Tuning a nanobody against a peptidylprolyl isomerase

An aspartate on a loop of the target, a peptidylprolyl isomerase from Amniota, lay against the starting nanobody where its framework met its binding loops (CDRs). Nearby was a pocket lined with aromatic and aliphatic side chains. All structures and binding outcomes described here were computed predictions, not measurements.

Target sequence: LEEFRLPKKLEGPPKYTKSVLKKGDKTNFPKKGDVVHCWYTGTLQDGTVFDTNIQTSAKKKKNAKPLSFKVGVGKVIRGWDEALLTMSKGEKARLEIEPEWAYGKKGQPDAKIPPNAKLTFEVELVDID

Starting nanobody: QVQLVESGGGLVQAGGSLRLSCAASGFDFSGAIMAWYRQAPGKQRELVAAIGFSGRINYADFVKGRFTISRGNAKNTVYLQMNSLSVEDTAVYYCATSDVVMRNPSDKYWGQGTQVTVSS

Modelled complex:
């Protein structure tokens, strides 16, 4: 019989869900501390787009570039950090992030995100450094 | 490493105008959300205006069309044009960044502030 004990987690279940929209290569996953490069659109529950780096105007497409950041080290909301570590290069996913792993009770007034907002993102991981 | 340096504050008569500037360095300015906050004596710091990297702008309700936020990405500078100033606008004005919308709020950076004093 197994007498193995697993370490107890101090955290509850994940406060986000991920739905794959486009499969990645399933071999290149970012590690904590890697720099990732992403396209994204973020929306509130009512459908309001609060930010995006995806340009739909032909005039602006020439200057568009992915968002770059160090993943898994707290530079972004926790829902992003956790989800991106599960995404392979080229993957596009829809993320539904509970407020606890987004902006919580404070919200983000700079982007008109109210307190306790659940957020939806579509994120495409285009490269890993 | 991140630096935000505000300028343009001062003493101005009611009805007057000031233009605040915030020079930024140490991060990817073109990808950041830039904001102006203010804090009057005895009050909590409050948002005045914010501008995202896509050009989306949010003004606090008290602005009522009197202030305009803008950014010059080539100069790594965010501006606040303040018109029709009143005594209620007297405060220290702070430049702030969360660099992108999904940035952890604990990583917001603040400048040292610039005093705006409006006399009647």
């Amino acid at each position: 019989l197994e007498e193995f004990r697993l370490p107890k987690k101090l955290e509850g279940p994940p406060k986000y869900t991920k739905s794959v929209l486009k499969k990645g290569d399933k071999t290149n996953f970012p590690k904590k501390g890697d720099v990732v490069h992403c396209w994204y659109t973020g929306t509130l529950q009512d459908g309001t787009v609060f930010d995006t780096n995806i340009q739909t105007s032909a005039k602006k497409k020439k200057n568009a570039k992915p968002l770059s950041f160090k993943v898994g080290v707290g530079k972004v909301i926790r829902g992003w950090d956790e989800a991106l570590l599960t995404m392979s290069k080229g993957e596009k996913a829809r993320l539904e992030i509970e407020p606890e792993w987004a902006y919580g009770k404070k919200g983000q007034p700079d982007a008109k995100i109210p307190p306790n907002a659940k957020l939806t993102f579509e994120v495409e991981l285009v490269d890993i450094d | 490493q991140v630096q935000l340096v505000e300028s343009g504050g001062g003493l101005v008569q009611a009805g007057g105008s000031l233009r605040l500037s915030c020079a930024a360095s140490g991060f990817d300015f073109s990808g950041a959300i830039m904001a102006w906050y203010r804090q009057a004596p005895g009050k909590q710091r409050e948002l005045v205006a914010a501008i995202g990297f896509s050009g989306r702008i949010n003004y606090a309700d008290f602005v009522k069309g009197r202030f305009t936020i803008s950014r010059g990405n080539a100069k790594n500078t965010v501006y606040l044009q303040m018109n029709s100033l009143s005594v209620e606008d007297t405060a220290v004005y702070y430049c702030a960044t969360s660099d992108v919308v999904m940035r952890n709020p604990s990583d917001k950076y603040w400048g040292q502030g610039t005093q705006v004093t409006v006399s009647s």

Residues are numbered sequentially along each chain, not by an antibody scheme. The aspartate, target D110, touched binder I33 and A50, accepted a hydrogen bond from binder Y37 and formed a salt bridge with binder K108. CDR3 reached into the pocket, toward target I77, W80 and F121. Each step made one or more replacements in the incumbent, the best design up to that point, and was compared with it.

1. D99H replaced a CDR3 aspartate that had no lasting contact with the target. The variant ranked higher and became the incumbent. H99 rested against target L67, and a largely neutral ring probably suited that leucine better than a carboxylate had. Elsewhere, binder S30 gained a hydrogen bond to the backbone of target K65, binder R56 met target F50, and binder F53 exchanged target D51 for Q55, so some of the benefit may have been indirect.

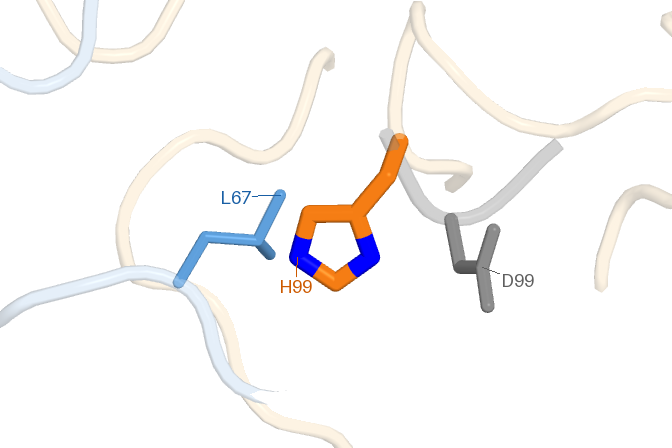
D99H is shown beside target L67, with the old side chain gray, the new one orange and the target residue blue. The close-ups each come from a single predicted structure, whose polar contacts are dashed; a bond that most other predictions lack is treated as absent in the text.

2. F53Q+N58V altered CDR2, where F53 had lain against target N53, Q55 and A64. Binder N58 had touched target K112 and hydrogen-bonded to the backbone of target P109. The predicted loss was large. No reliable pose emerged, so new contacts could not be read. Glutamine lacks the aromatic face and valine the side-chain hydrogen bond, and either change may have been responsible.

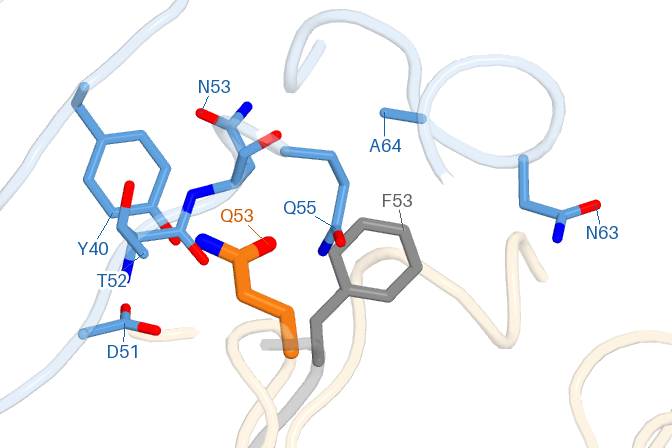
F53Q is overlaid on the incumbent's pose near target N53, Q55 and A64.

3. D28Q+K108Y changed two charged binder residues: D28 in CDR1 had touched target K65, and K108 in CDR3 had paired with target D110. Predicted binding was much weaker, and the nanobody could not be placed with confidence. Losing charges that complemented the target was a plausible cause, though the two effects could not be separated.

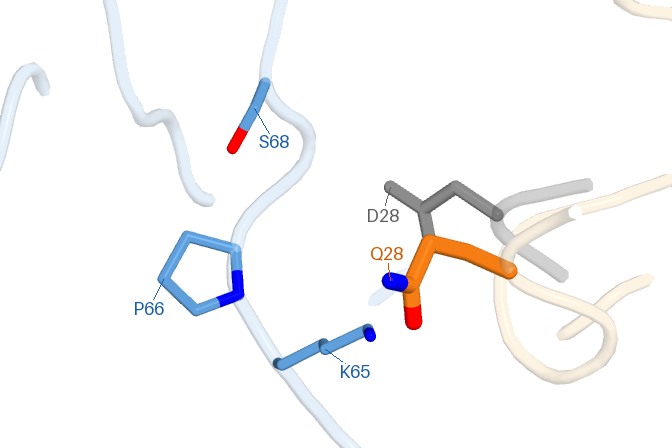
D28Q is superimposed on the incumbent's pose beside target K65, P66 and S68.

4. F53Y+V101A added a hydroxyl to the CDR2 ring lying on target N53, Q55 and A64, and shortened a CDR3 side chain. In the incumbent, V101 had touched target W80 and F121, while its backbone bonded to target I77 and Y103. The pair brought a predicted gain, and both replacements were carried forward. A101 sat against target V76 and W80 and kept the I77 bond. Binder Y53 touched target N53, binder Y53 and S54 hydrogen-bonded to target D51, and binder R56 bonded to the backbone of target K112. A smaller residue in the pocket may have let CDR2 settle, but neither replacement could be credited alone.

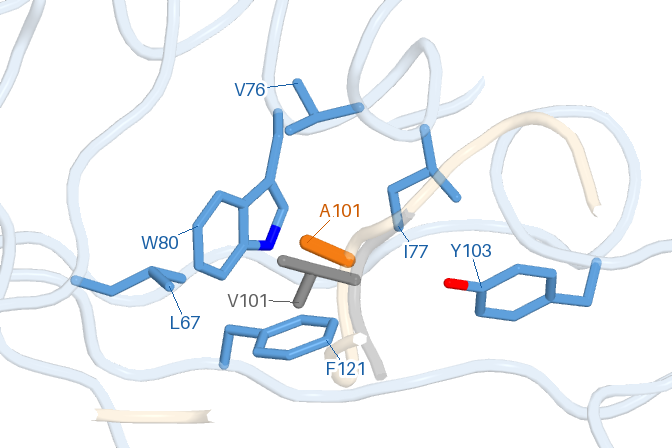
V101A is shown among target V76, I77, W80 and F121.

5. R56N+R103Y replaced two binder arginines. R56 in CDR2 had stretched across target T48, F50 and K112, bonding to the backbone of A111 and K112. R103 in CDR3 had run along target G74 to R78 and formed a salt bridge with D81. This variant ranked far lower. N56 only grazed the target, and the new tyrosine touched target V76 and I77 without the salt bridge. The backbone bonds from binder Y53 and S54 to target D81 also disappeared. Lost reach or charge at either position could have explained the result.

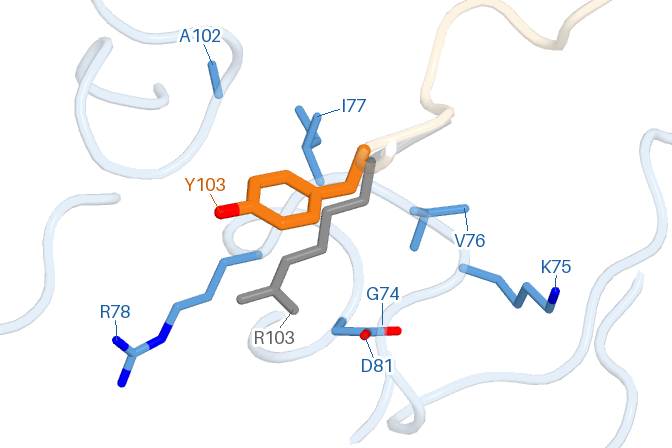
Binder R103Y is shown with target V76, I77, R78 and D81.

6. R56F put an aromatic ring in place of the arginine that spanned target T48, F50 and K112, close to that lysine's like charge. The design was predicted to bind much worse. F56 touched target F50 and A111 but made no hydrogen bonds to the target backbone. Those bonds, and the length needed to make them, apparently outweighed any relief from charge repulsion.

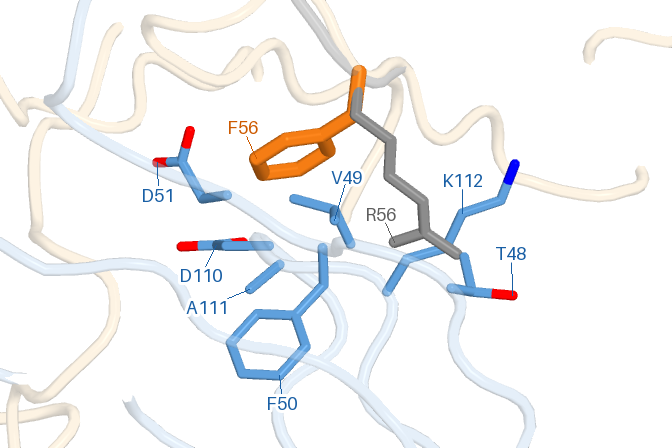
R56F is shown beside target T48, F50, A111 and K112.

7. A101L enlarged the CDR3 alanine that sat against target V76 and W80. A large predicted loss followed. The leucine kept those contacts and also packed against target Y40, I77 and F121, yet binder D28 and S30 left target K65 and binder Y53 lost its bond to target D51. Filling the pocket more fully may have displaced the other loops, a reminder to judge the whole interface.

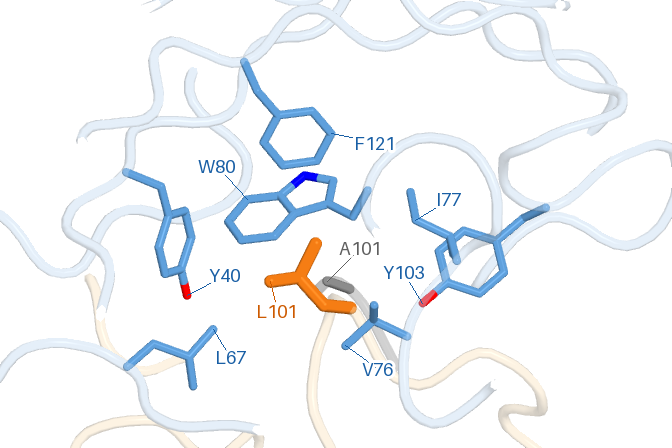
A101L is shown among target Y40, V76, I77, W80 and F121.

8. G52K gave a long, charged side chain to a CDR2 glycine that had only brushed target D51. The variant ranked far below the incumbent and yielded no trustworthy pose. Although a lysine near an aspartate looks complementary, there may have been no room for it, or the loop may have needed the flexibility of glycine.

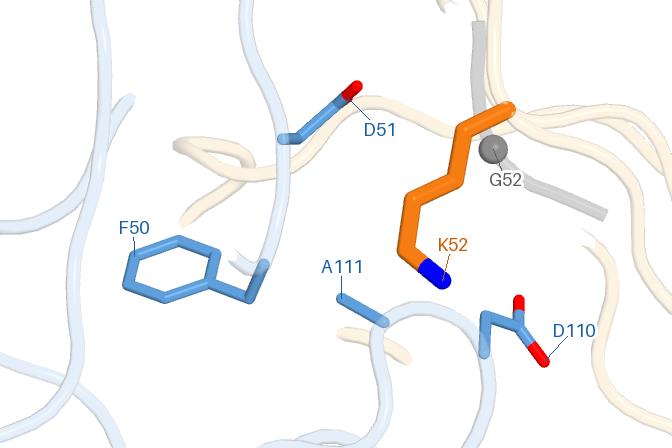
G52K is shown near target F50, D51, D110 and A111.

9. S98G+D107T changed both flanks of CDR3, where S98 had hydrogen-bonded to target D110 and D107 had made only glancing contact with target K75. Predicted binding was far weaker. The arrangement of the complex was too uncertain to interpret. Glycine removed a bonding hydroxyl and threonine a negative charge, and either could have unsettled the loop.

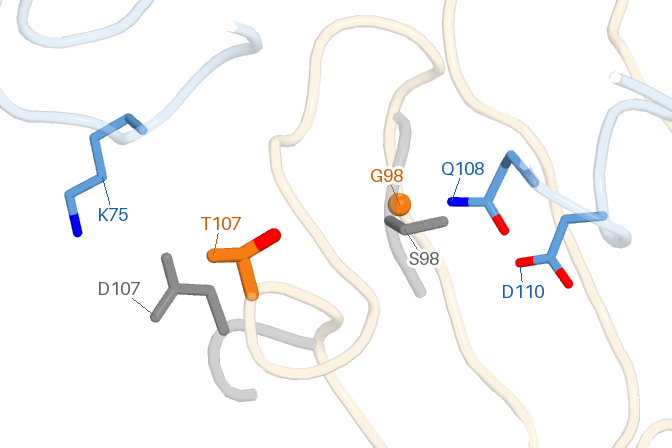
S98G+D107T is shown with target K75, Q108 and D110.

10. Y53T exchanged the CDR2 tyrosine, which touched target N53 and bonded through its backbone to target D51, for a small polar residue. It ranked lower. T53 hydrogen-bonded to target D51 and the backbone of T52, but binder S30 lost its hold on target K65, and binder S54 its backbone bond to D51. The new polar contacts seemingly did not make up for an aromatic ring at this position.

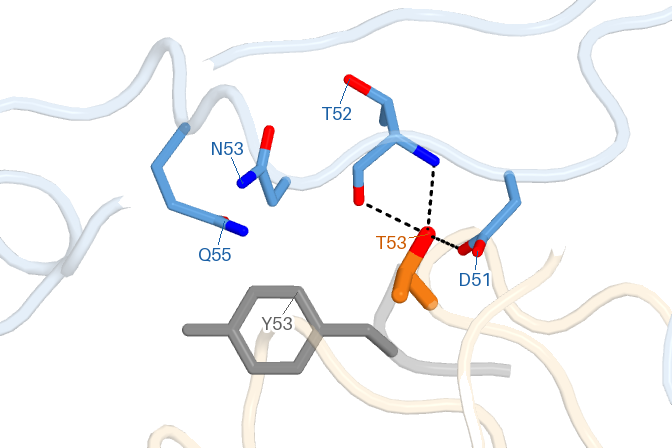
Y53T is shown beside target D51, T52, N53 and Q55.

11. R103G removed the binder side chain that lay along target G74, V76, I77 and R78 and paired with D81. The result was a large predicted loss. Glycine merely skimmed that stretch, and binder D28, I33 and Y53 also lost contacts. The arginine probably helped to hold the whole nanobody in position.

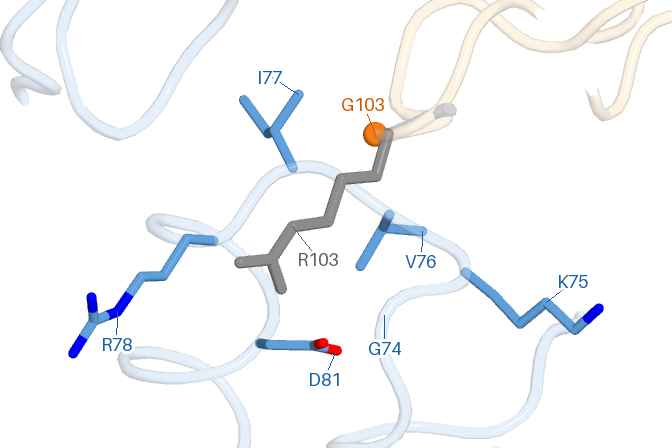
R103G is shown against target G74 to R78 and D81.

12. M102Y replaced a CDR3 methionine whose steady contact, by this stage, was a hydrogen bond from its backbone to target Y103. The variant was predicted to bind far worse. The tyrosine kept that bond and reached target K75, but binder Y37 no longer packed against target D110 and binder S98 lost its bond to it. The rigid ring may have shifted the binder away from that aspartate.

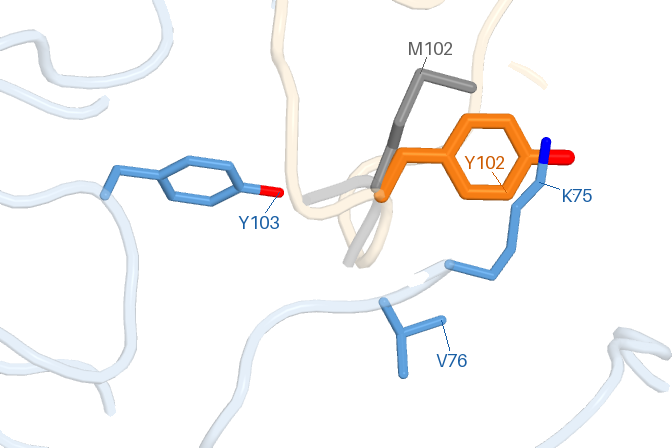
M102Y is shown with target K75, V76 and Y103.

13. A35N introduced an amide at a CDR1 position that had scarcely reached target D110. It ranked much lower. N35 engaged the aspartate no better. Binder V100 and A101 gained contacts with target F121 and Y103, while binder D28, I33 and Y37 lost packing against target K65, A111 and D110, respectively. The larger, polar residue possibly disturbed its neighbours within the nanobody.

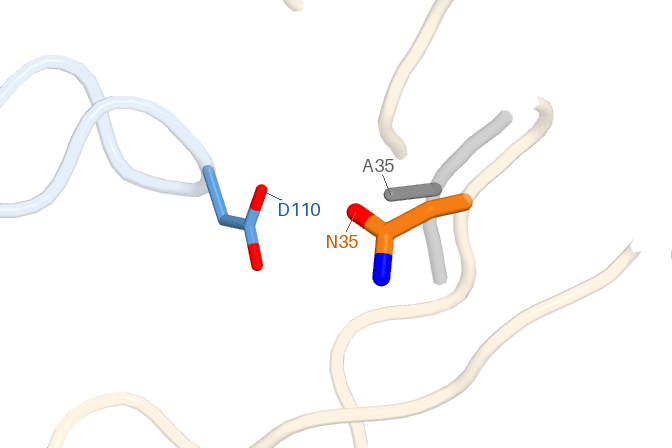
A35N is shown near target D110.

14. R103Y, this time alone, replaced the binder arginine that followed target G74 to R78 and paired with D81. Predicted binding weakened sharply. The tyrosine touched just target V76, with neither the salt bridge nor the backbone bond to target K75. As with glycine, the likely cause was the loss of a long, flexible, positive side chain, for which bulk was no substitute.

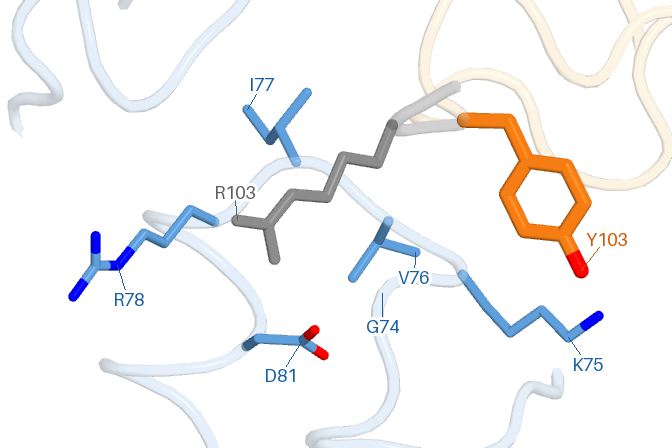
Binder R103Y is shown alongside target K75, V76, R78 and D81.

15. R56K+R103H substituted other basic residues for the arginine bonded to the backbone of target A111 and K112 and the one paired with target D81. The predicted loss was large, and no dependable pose was found. Lysine keeps the charge but lacks arginine's broad hydrogen-bonding head, while histidine is shorter and mostly neutral. Either might have mattered, so the effect of lysine alone remained unknown.

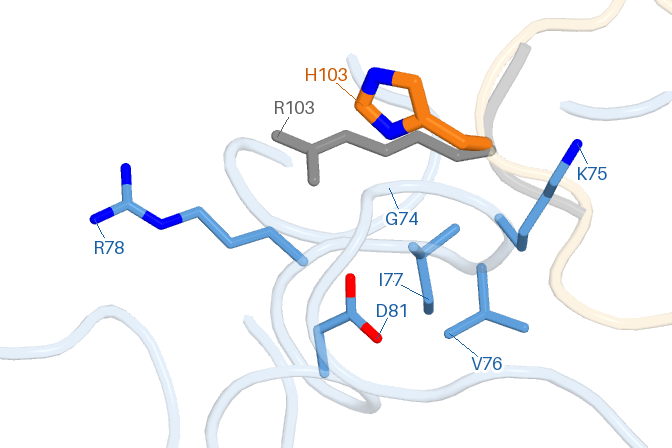
R103H is shown near target G74 to R78 and D81.

16. G31N added a side chain to a CDR1 glycine that had lain at the edge of contact with target Y40 and N53. The design was predicted to bind better and became the incumbent. N31 hydrogen-bonded to target N53 and the backbone of K65 and P66, and rested on L67. Binder S30 gave up its contacts with target K65, and binder Y53 its backbone bond to target D51. The amide probably more than repaid these by bridging separate stretches of the target.

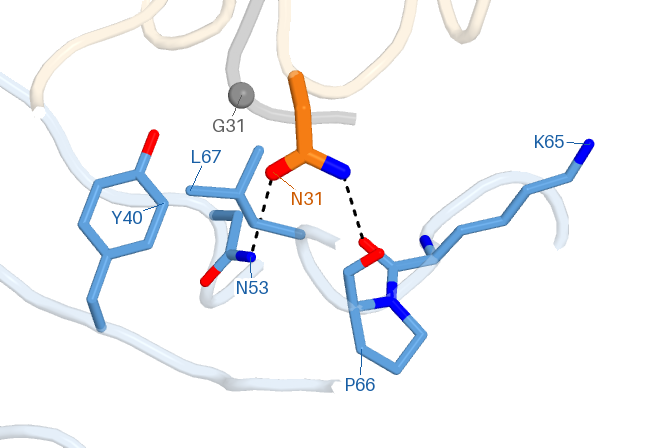
G31N is shown among target Y40, N53, K65, P66 and L67.

17. D107T, on its own, replaced the CDR3 aspartate that only brushed target K75. The variant ranked far lower and was set aside. T107 had no persistent target contact. Binder R56 gained a bond to the backbone of target V49, but binder R103 lost target R78 and D81, and binder S54 lost a bond to target D51. Direct contacts at position 107 did not explain the result; the aspartate may have supported the shape of CDR3.

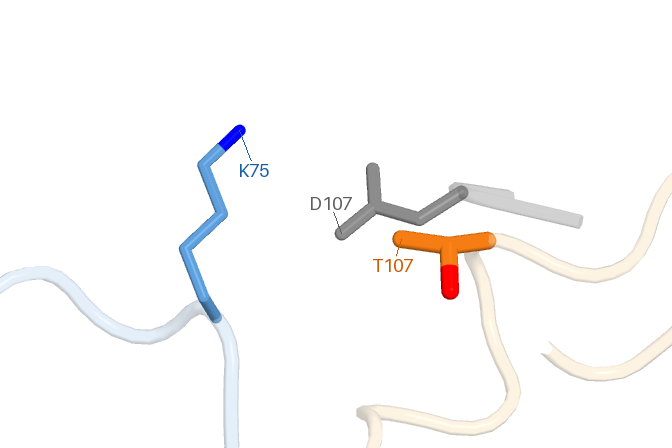
D107T is shown beside target K75.

The best design was the one from step 16, carrying G31N+F53Y+D99H+V101A. It ranked far higher than the starting nanobody, and its interface was predicted with confidence.

Final nanobody: QVQLVESGGGLVQAGGSLRLSCAASGFDFSNAIMAWYRQAPGKQRELVAAIGYSGRINYADFVKGRFTISRGNAKNTVYLQMNSLSVEDTAVYYCATSHVAMRNPSDKYWGQGTQVTVSS

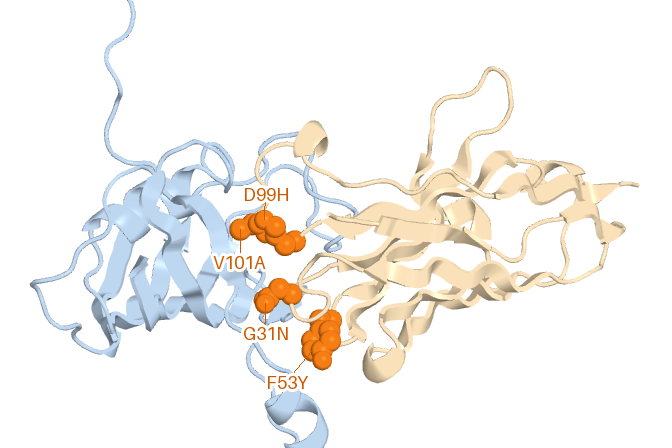
The whole final complex is shown with the target pale blue, the binder pale orange and the side chains that differ from the start as orange spheres.

The predictions favored a binder that entered the pocket modestly and gripped its surroundings through polar contacts. At the pocket, this meant a small residue at binder position 101, with its backbone bonded to target I77, alongside binder V100 on target Y40 and F50 and binder H99 on target L67. Around the pocket, they favored arginine at binder position 103 to reach target D81, arginine at 56 to bond to the backbone of target A111 and K112, an amide at 31 and an aromatic ring at 53. Target D110 stayed enclosed by the polar groups of binder Y37, S98 and K108, although none of these was replaced alone.

The predictions disfavored leucine at binder position 101, tyrosine at 102, the larger residues tried at 35 and 52, and every variant that gave up R56 or R103. They also favored keeping binder D107, which, like A35 and G52, hardly met the target and still proved costly to replace.